The target is a cupin domain-containing protein from Microbispora rosea, and the sequence used here may be just one domain of it. The site is a surface of beta strands and adjoining loops, where hydrophobic side chains alternate with acidic ones. The binder is an antibody Fv.

The target sequence is: MALDVAACADIIHAVGVWQHGPGVSTDTEADEVFVVLRGSATIEVENGPVLDVGPGDVVLMPGGARTVWTVHETLRKVYAVRP

The starting heavy and light chains are: VH: QVQLPESGPRLVKPSETLSLTCSVSGESISIFNVLWTWIRQHPGKGLEWIGNILYNGRTRYSPSLKTRLTISIDTSKNQFYLRLNSATAADTAVYYCARHTIPRLFGGSGPHGMGVWGQGTTVTVSS VL: DIVMTQSPLSLPVTPGEPASISCRSSQSLLLNEIINFLDWYLQKPGQSPQLLIYLASNRFSGVPDRFSGSGSGTYFTLKISRVEAEDVGVYYCMQSLQLPYTFGQGTKVEIK

A model of the two together, with the target as the first chain:
């Protein structure tokens, strides 16, 4: 079942696809949810857990979280950002 | 069978550097989802997490030890290392290395936590 | 730091009877409303620790089914349905949600 786009506008600022090849990058996360479509990575949350992500994983990121991504295989995600 | 023997000097003088080696046998240390971990246990006390290292050299340290602590990895030797500068009597403990599997989030859950430990090595810091 | 508080600290048991150990964290260990970053370890006398339960409720490979874990958020329980002599030792809970990762004080289980 698809949601009405107008009903979602109050809780979603942006929707997109993100892709990153193998390598290490740092990020300050938006307040977002994402679903991994392909690939794999290790995510180190500053002062927090270390996570292993791969296809089908759904991750909630609070805005402002500092992370280090170690991408092992080219990773593609669909994300939605809160305003 | 994966094994993680620890080695290094068992007696360290105050102010010197405590140095230990963990040798990984039975698998390659170059595994994406493993935190190669150091844990210690003071005499008669519980367990204390020290820090860990990923195969690519990225480290995370206990904040209380961070200024004195270096963990490093040599994938060609299948080993990782602990160095703790400026040792004091408070650093006297049994030191363990451990293989900490990183949790896969949703979907195919695998094992998590420190499923393989070394046998431990006692390090005494004393004049 | 997240403080992990175990109860009881000493647990004398009779073989064949159940045992229960609790672990309370000073902050929630629940991530994404689903995953609790809480593990249980046993250190038998003279041995290195061994993993029993991971992520609150999953038995590690080779761990007998008399061991079970439950709980969420800030309160967790390890249960042994029928204690055996080989189950003596010190049990630790551990959180890996926030640095420094921390263990409980330990619960010493021994035969009466």
């Amino acid at each position: 079942m698809a949601l009405d786009v107008a009903a979602c506008a109050d809780i979603i600022h942006a929707v997109g696809v993100w892709q990153h090849g193998p390598g290490v990058s740092t990020d300050t996360e938006a307040d977002e949810v994402f679903v991994v479509l392909r690939g794999s990575a290790t995510i180190e949350v500053e002062n927090g857990p270390v996570l292993d992500v791969g296809p089908g994983d759904v991750v909630l990121m609070p805005g402002g979280a500092r992370t280090v991504w170690t991408v092992h295989e080219t990773l593609r995600k669909v994300y939605a950002v809160r305003p | 069978q994966v094994q993680l023997p620890e080695s290094g000097p068992r007696l360290v003088k105050p102010s010197e550097t405590l140095s230990l080696t963990c040798s990984v046998s039975g698998e390659s240390i170059s595994i994406f989802n493993v935190l190669w971990t150091w844990i210690r246990q003071h005499p008669g006390k519980g367990l204390e997490w020290i820090g860990n290292i990923l195969y690519n050299g990225r480290t995370r340290y206990s904040p209380s030890l961070k200024t004195r602590l270096t963990i490093s990895i040599d994938t060609s030797k299948n080993q990782f290392y602990l160095r703790l500068n400026s040792a004091t009597a408070a650093d006297t403990a049994v030191y363990y290395c451990a293989r900490h599997t990183i949790p896969r989030l949703f979907g195919g859950s695998g094992p998590h936590g420190m499923g393989v430990w070394g046998q431990g090595t006692t390090v005494t810091v004393s004049s | 730091d997240i403080v992990m508080t175990q109860s009881p600290l000493s647990l004398p048991v009779t073989p064949g009877e159940p045992a229960s150990i609790s672990c309370r964290s000073s902050q929630s260990l629940l991530l994404n409303e689903i995953i609790n970053f809480l593990d249980w370890y046993l250190q038998k006398p003279g041995q290195s620790p061994q993993l029993l339960i991971y992520l609150a409720s999953n038995r590690f490979s080779g761990v007998p089914d008399r061991f079970s874990g439950s709980g969420s958020g800030t309160y967790f329980t390890l249960k042994i349905s029928r204690v055996e002599a080989e189950d003596v030792g010190v049990y630790y809970c551990m959180q890996s949600l926030q640095l420094p990762y921390t263990f409980g004080q330990g619960t010493k289980v021994e035969i009466k």

Nothing here is measured: the structures are computed, and each change in binding is a model's prediction about that variant's interface. Numbering runs sequentially along each chain, without an antibody numbering scheme. Binder residues are called heavy or light, and residues with no chain name belong to the target.

At the start, heavy CDR-H3 lies along the target from Val50 to Val59. CDR-H2 reaches Glu44 and His72, CDR-H1 meets Val50 and His72, and the light chain covers Asn47, Pro49, Leu51 and Leu60. Each round mutates the best design so far, which we call the template.

Does heavy phenylalanine 106 to arginine help or harm predicted binding? Neither, really. In CDR-H3, the phenylalanine rests against the target's Asp57 and Val58, while the arginine lies against Gly56 and Asp57. A positive charge beside an aspartate sounds attractive, but no new salt bridge appears, and heavy Arg104 loses its close packing with Asp57. The starting design remains the template.

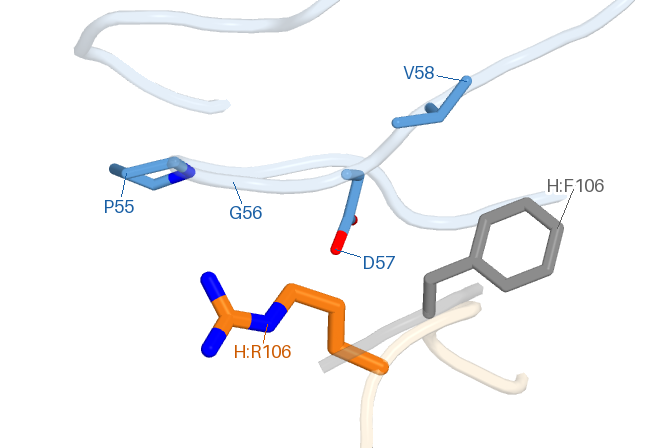
Heavy phenylalanine 106 to arginine, with the old side chain in gray, the new one in orange and the target's Pro55 to Val58 in blue. In every panel, a dashed line is a polar contact in that particular model; the text counts only contacts that most of the models share.

Is heavy arginine 60 to proline, together with light leucine 97 to threonine, bad news for binding? Yes, predicted binding suffers badly. Heavy Arg60, in CDR-H2, hydrogen-bonds to the backbone of Val45 and Gly48 and leans on Val50, while light Leu97, in CDR-L3, touches Pro49. Proline cannot donate those bonds, and threonine offers less hydrophobic surface. The variant has no reliable placement on the target, and we cannot divide the blame. We keep the template.

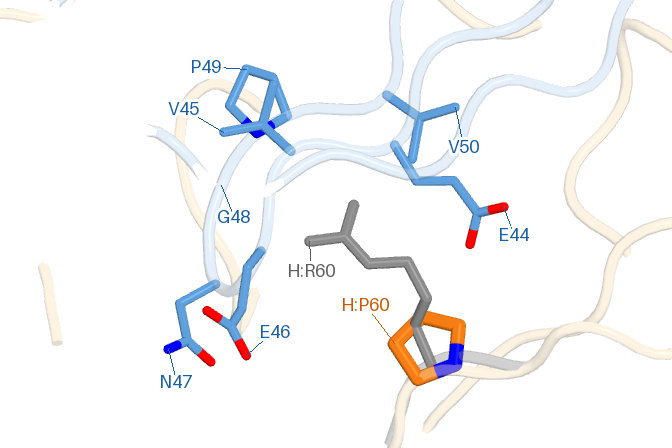
Heavy arginine 60 to proline, laid onto the template's pose beside target residues Glu44 to Val50.

Is heavy phenylalanine 32 to tyrosine, with heavy phenylalanine 106 to glycine, an upgrade? Yes, a predicted upgrade. In CDR-H1, heavy Tyr32 keeps an aromatic ring against the target's His72 and adds a hydroxyl. Heavy Gly106 gives up the ring that met Asp57 and Val58 and only grazes Asp57. The tyrosine may suit its polar surroundings, or the glycine may let CDR-H3 settle, but the contacts show no obvious gain and neither mutation is tested alone. Both go into the new template.

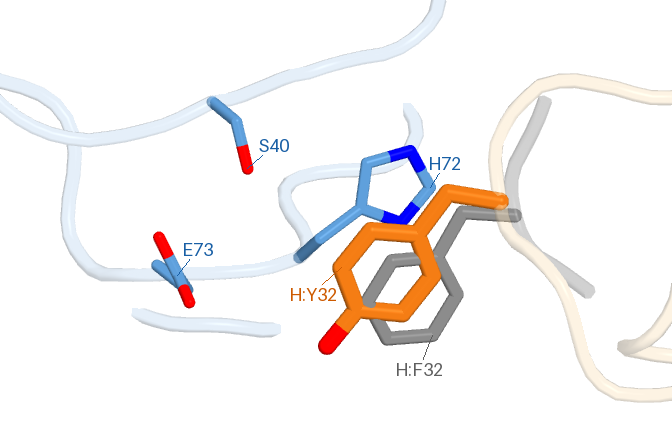
Heavy phenylalanine 32 to tyrosine, with the target's Ser40, His72 and Glu73.

Would heavy arginine 60 to histidine count as affinity maturation? No, it sharply erodes predicted affinity. In this template the arginine bonds to the backbone of Gly48 and lies against Val50; with histidine, the model finds no convincing way to dock the antibody. This time the mutation stands alone, so position 60 itself matters. Histidine is shorter and mostly uncharged, and probably cannot replace arginine's reach and charge. The template stays.

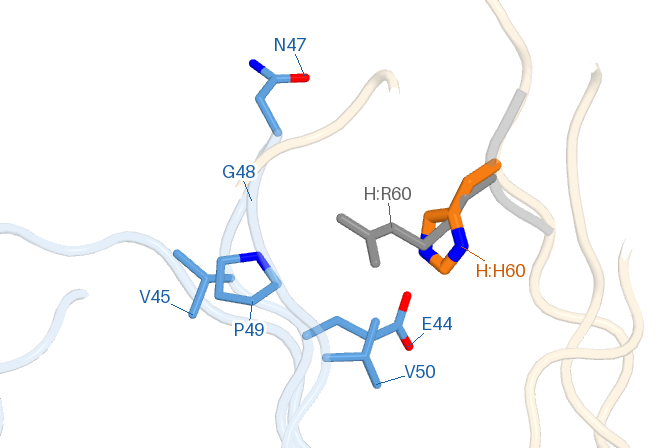
Heavy arginine 60 to histidine, laid onto the template's pose near the target's Glu44, Val45, Gly48 and Val50.

Is heavy arginine 58 to lysine likely to be harmful to binding? Yes, likely harmful. This CDR-H2 arginine forms a salt bridge with Glu44 while pressing against Val24, Glu44 and Val68. Lysine retains the salt bridge and the Val68 contact but loses the rest of the packing. Charge alone seems insufficient, perhaps because arginine's broad, flat tip covers surface that a small amine cannot. We keep the arginine.

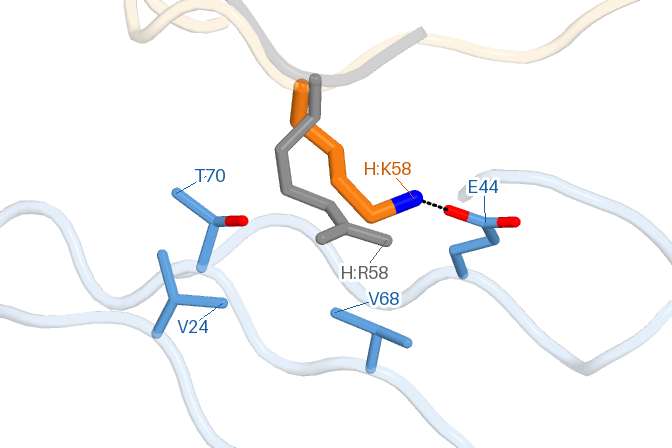
Heavy arginine 58 to lysine, with the target's Val24, Glu44, Val68 and Thr70.

Plainly, does heavy asparagine 56 to aspartate help or harm? It harms predicted binding. The asparagine, in CDR-H2, only brushes Val24 and Thr70, and the aspartate makes no lasting contact. Look at the neighbors, though: heavy Tyr55 loses both its hydrogen bond and its packing with His72, and heavy Arg58 no longer lies against Glu44. New contacts, from heavy Arg58 to Thr70, heavy Arg60 to Glu44 and heavy Arg104 to Val53, do not compensate. The asparagine may help position its loop, and it stays in the template.

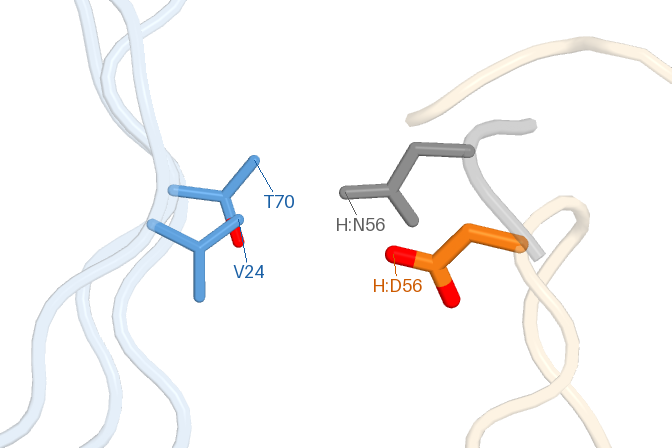
Heavy asparagine 56 to aspartate, with the target's Val24 and Thr70.

Does heavy leucine 105 to phenylalanine spell trouble for binding? No, the prediction is neutral. Both residues hold a backbone-to-backbone hydrogen bond from CDR-H3 to Asp52, and both touch Val59. The larger ring also reaches Leu51 and Val58, but heavy Arg104 loses its packing against Asp52. This hydrophobic patch appears to accept either side chain without rewarding bulk, and the template is unchanged.

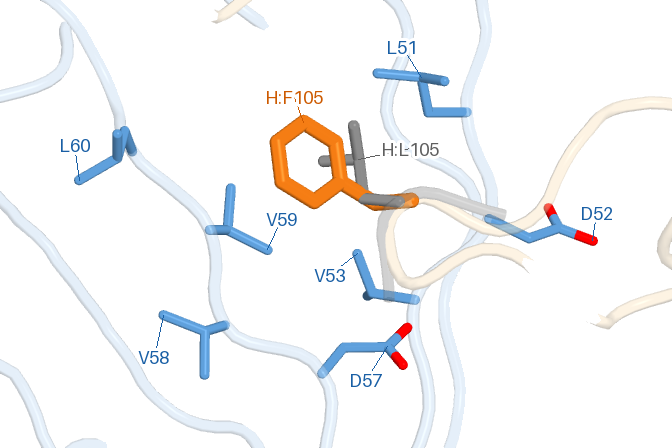
Heavy leucine 105 to phenylalanine, with the target's Leu51, Asp52, Val58 and Val59.

Is heavy leucine 35 to phenylalanine an upgrade? No, in the model it is more of a sidegrade. The CDR-H1 leucine sits on Val50, and the phenylalanine extends to Thr42 as well. Elsewhere, heavy Tyr32 gains contact with Glu73, heavy Leu54 with Thr70 and light Leu31 with Pro49, while heavy Arg60 loses its bond to Gly48. More contact need not mean a better interface. We stay with leucine.

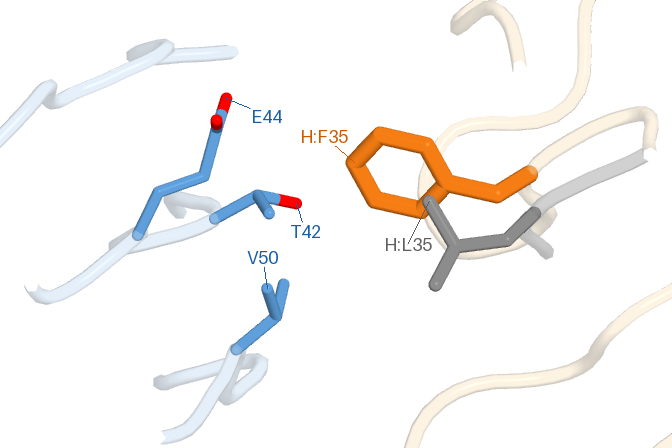
Heavy leucine 35 to phenylalanine, with the target's Thr42, Glu44 and Val50.

Would light leucine 99 to isoleucine mature affinity? No, predicted affinity stays about flat. In CDR-L3, the leucine rests on Asn47 and shares a backbone hydrogen bond with it. Isoleucine keeps the packing but drops the bond, which suggests that this bond contributes little. The template carries on as it is.

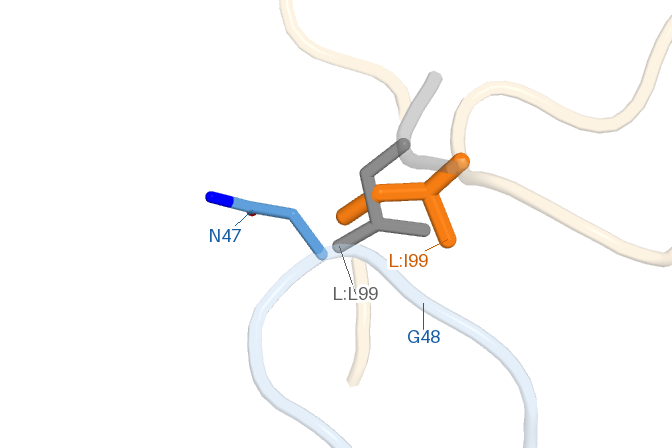
Light leucine 99 to isoleucine, with the target's Asn47 and Gly48.

Is heavy asparagine 56 to leucine, combined with heavy arginine 104 to histidine, likely to be harmful? Yes, the predicted harm is large. Heavy Asn56 hardly meets the target, but heavy Arg104 is deeply engaged: it lies along Asp52, Gly54 and Asp57, bonds to the backbone of Pro55 and forms a salt bridge with Asp57. The variant settles into no dependable pose. Histidine looks a poor substitute at that acidic patch, but position 56 has already proved sensitive, so either mutation could be responsible. Neither is kept.

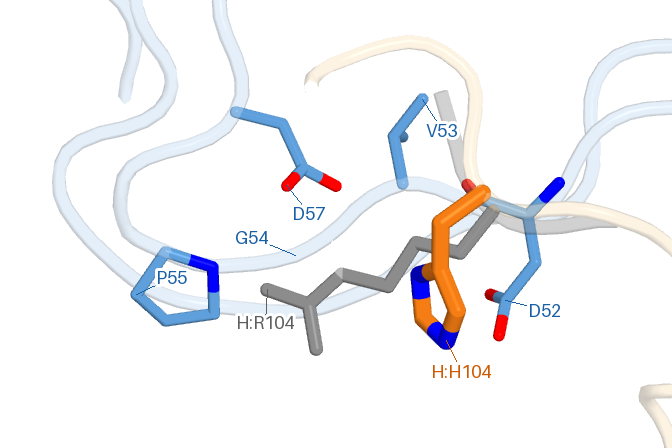
Heavy arginine 104 to histidine, with the target's Asp52, Gly54, Pro55 and Asp57.

Does heavy arginine 58 to phenylalanine help or harm? It harms, according to the prediction. The ring still covers Val24 and Val68, and light Asn32 gains packing against Leu60, but the salt bridge and contact with Glu44 are gone. Compare lysine, which keeps the charge and loses some packing. Together they suggest that this position needs both, and arginine remains in the template.

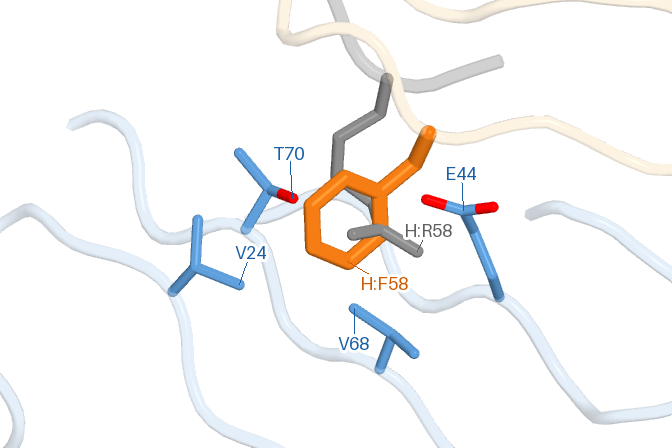
Heavy arginine 58 to phenylalanine, with the target's Val24, Glu44, Val68 and Thr70.

Is heavy arginine 104 to glutamate, with light leucine 99 to proline, bad news? Yes, predicted binding suffers. The antibody adopts a different pose. Heavy Glu104 has left the Asp57 patch and sits against Thr26, close to the like charge of Asp27, while light Pro99 has left Asn47 and just skims Val24. Reversing a charge that faces aspartates is a plausible cause, though proline also constrains the backbone and the two effects are not separated. The template holds.

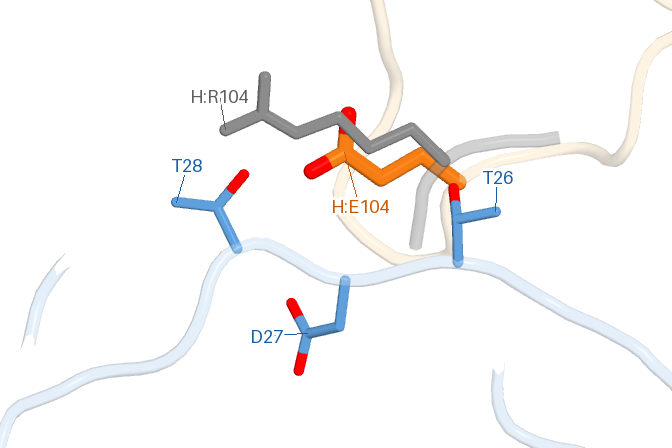
Heavy arginine 104 to glutamate, with the old binder laid onto the new pose beside the target's Thr26, Asp27 and Thr28.

Is heavy isoleucine 102 to tryptophan, with light leucine 99 to valine, an upgrade? No, a steep predicted downgrade. Heavy Ile102, in CDR-H3, fits against Val50, Leu51 and Asp52, and light Leu99 meets Asn47. With both replaced, no trustworthy complex emerges. Since light position 99 tolerates isoleucine, we might suspect that tryptophan crowds the middle of the interface, but it is never tested alone. Both mutations are dropped.

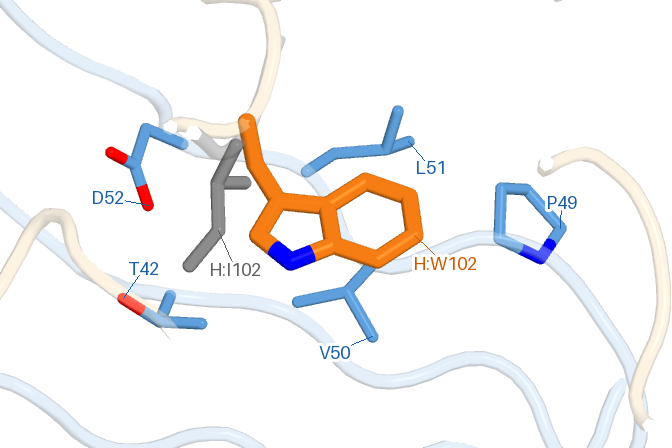
Heavy isoleucine 102 to tryptophan, with the target's Thr42, Pro49, Val50, Leu51 and Asp52.

Would heavy arginine 58 to tyrosine, with heavy arginine 60 to glutamine, be affinity-maturing? No, predicted affinity falls a long way. The arginines supply the salt bridge to Glu44, the bond to Gly48 and packing on the nearby valines; without them the model cannot place the antibody with confidence. Both replacements remove positive charge near Glu44, and the result agrees with the single mutations at each position. We keep the template.

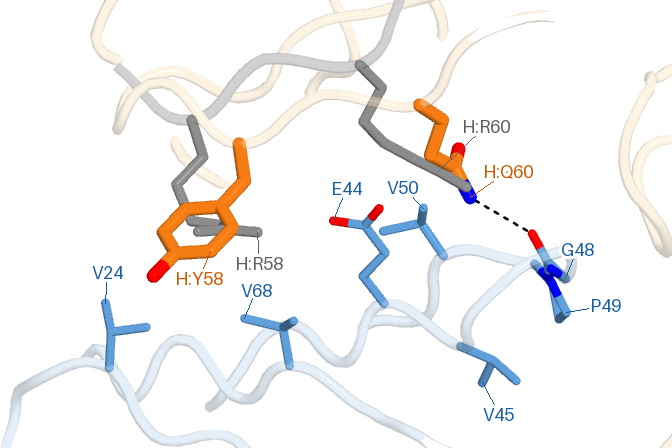
Heavy arginine 58 to tyrosine and heavy arginine 60 to glutamine, with the target's Val24, Glu44, Gly48, Val50 and Val68.

Is heavy arginine 60 to asparagine, with heavy proline 103 to isoleucine, likely to be harmful? Yes, likely very harmful. Heavy Asn60 hydrogen-bonds to Glu44 but reaches neither Gly48 nor Val50. Heavy Ile103 preserves the proline's backbone bond to Asp52, and light Phe37 loses contact with Leu51. Losing the arginine fits the earlier rounds, although removing a proline could also loosen CDR-H3. Neither mutation goes forward.

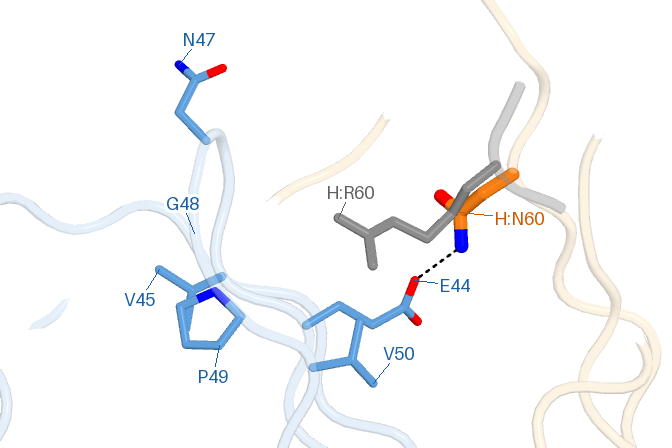
Heavy arginine 60 to asparagine, with the target's Glu44, Val45, Gly48 and Val50.

Does light leucine 31 to tryptophan help or harm? It helps predicted binding. The CDR-L1 leucine makes only glancing contact with Pro49 and Leu51, whereas tryptophan sits firmly on Pro49. Aromatic rings pair well with proline, which may explain the gain. Light Gln98 now meets Asn47 and heavy Tyr32 meets Glu73, while light Phe37 lets go of Leu51 and heavy Arg60 loses its bond to Gly48. That bond alone therefore cannot explain why position 60 is so sensitive. The tryptophan joins the template.

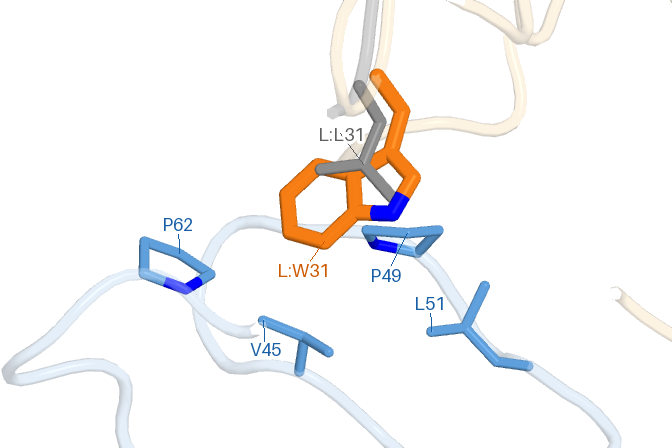
Light leucine 31 to tryptophan, with the target's Val45, Pro49, Leu51 and Pro62.

This is the best design overall, carrying heavy phenylalanine 32 to tyrosine, heavy phenylalanine 106 to glycine and light leucine 31 to tryptophan. Its predicted binding is far better than the starting design's, though confidence in the modelled interface is only moderate.

Its sequences are: VH: QVQLPESGPRLVKPSETLSLTCSVSGESISIYNVLWTWIRQHPGKGLEWIGNILYNGRTRYSPSLKTRLTISIDTSKNQFYLRLNSATAADTAVYYCARHTIPRLGGGSGPHGMGVWGQGTTVTVSS VL: DIVMTQSPLSLPVTPGEPASISCRSSQSLLWNEIINFLDWYLQKPGQSPQLLIYLASNRFSGVPDRFSGSGSGTYFTLKISRVEAEDVGVYYCMQSLQLPYTFGQGTKVEIK

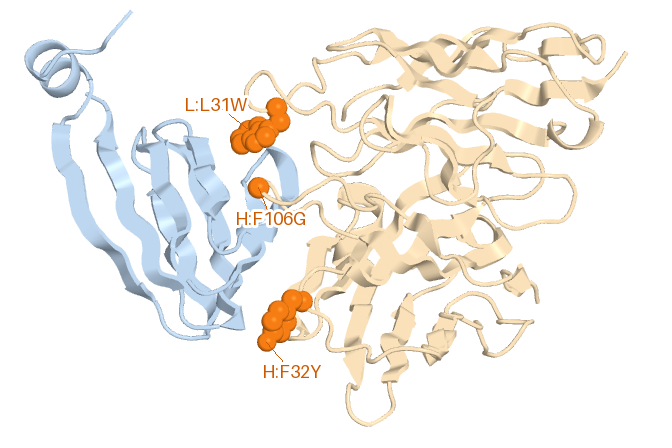
The final complex, with the target in pale blue, the binder in pale orange and the side chains that differ from the start as orange spheres.

So what does this target want from a binder? The predictions favor hydrophobic cover from Pro49 to Leu51, with arginines facing the acidic residues on either side. Pro49 takes a large aromatic at light 31, alongside light Phe37 and Leu97. Heavy Leu35, Ile102 and Leu105 cover Val50, Leu51 and Val59, with no gain from phenylalanine at heavy 35 or 105. The backbone at heavy 103 and 105 bonds to Asp52, and heavy Tyr32 and Tyr55 meet His72, with heavy Gly106 accompanying Tyr32 in the favored pair.

Heavy Arg58 supplies both charge for Glu44 and packing for Val24 and Val68. Heavy Arg104 pairs with Asp57, though its replacements are tested only alongside other mutations. Heavy Arg60 is also favored: every variant lacking it fares far worse, for reasons the final contacts do not reveal. The predictions argue against replacing these arginines, against aspartate at heavy 56 and, less certainly, against tryptophan at heavy 102.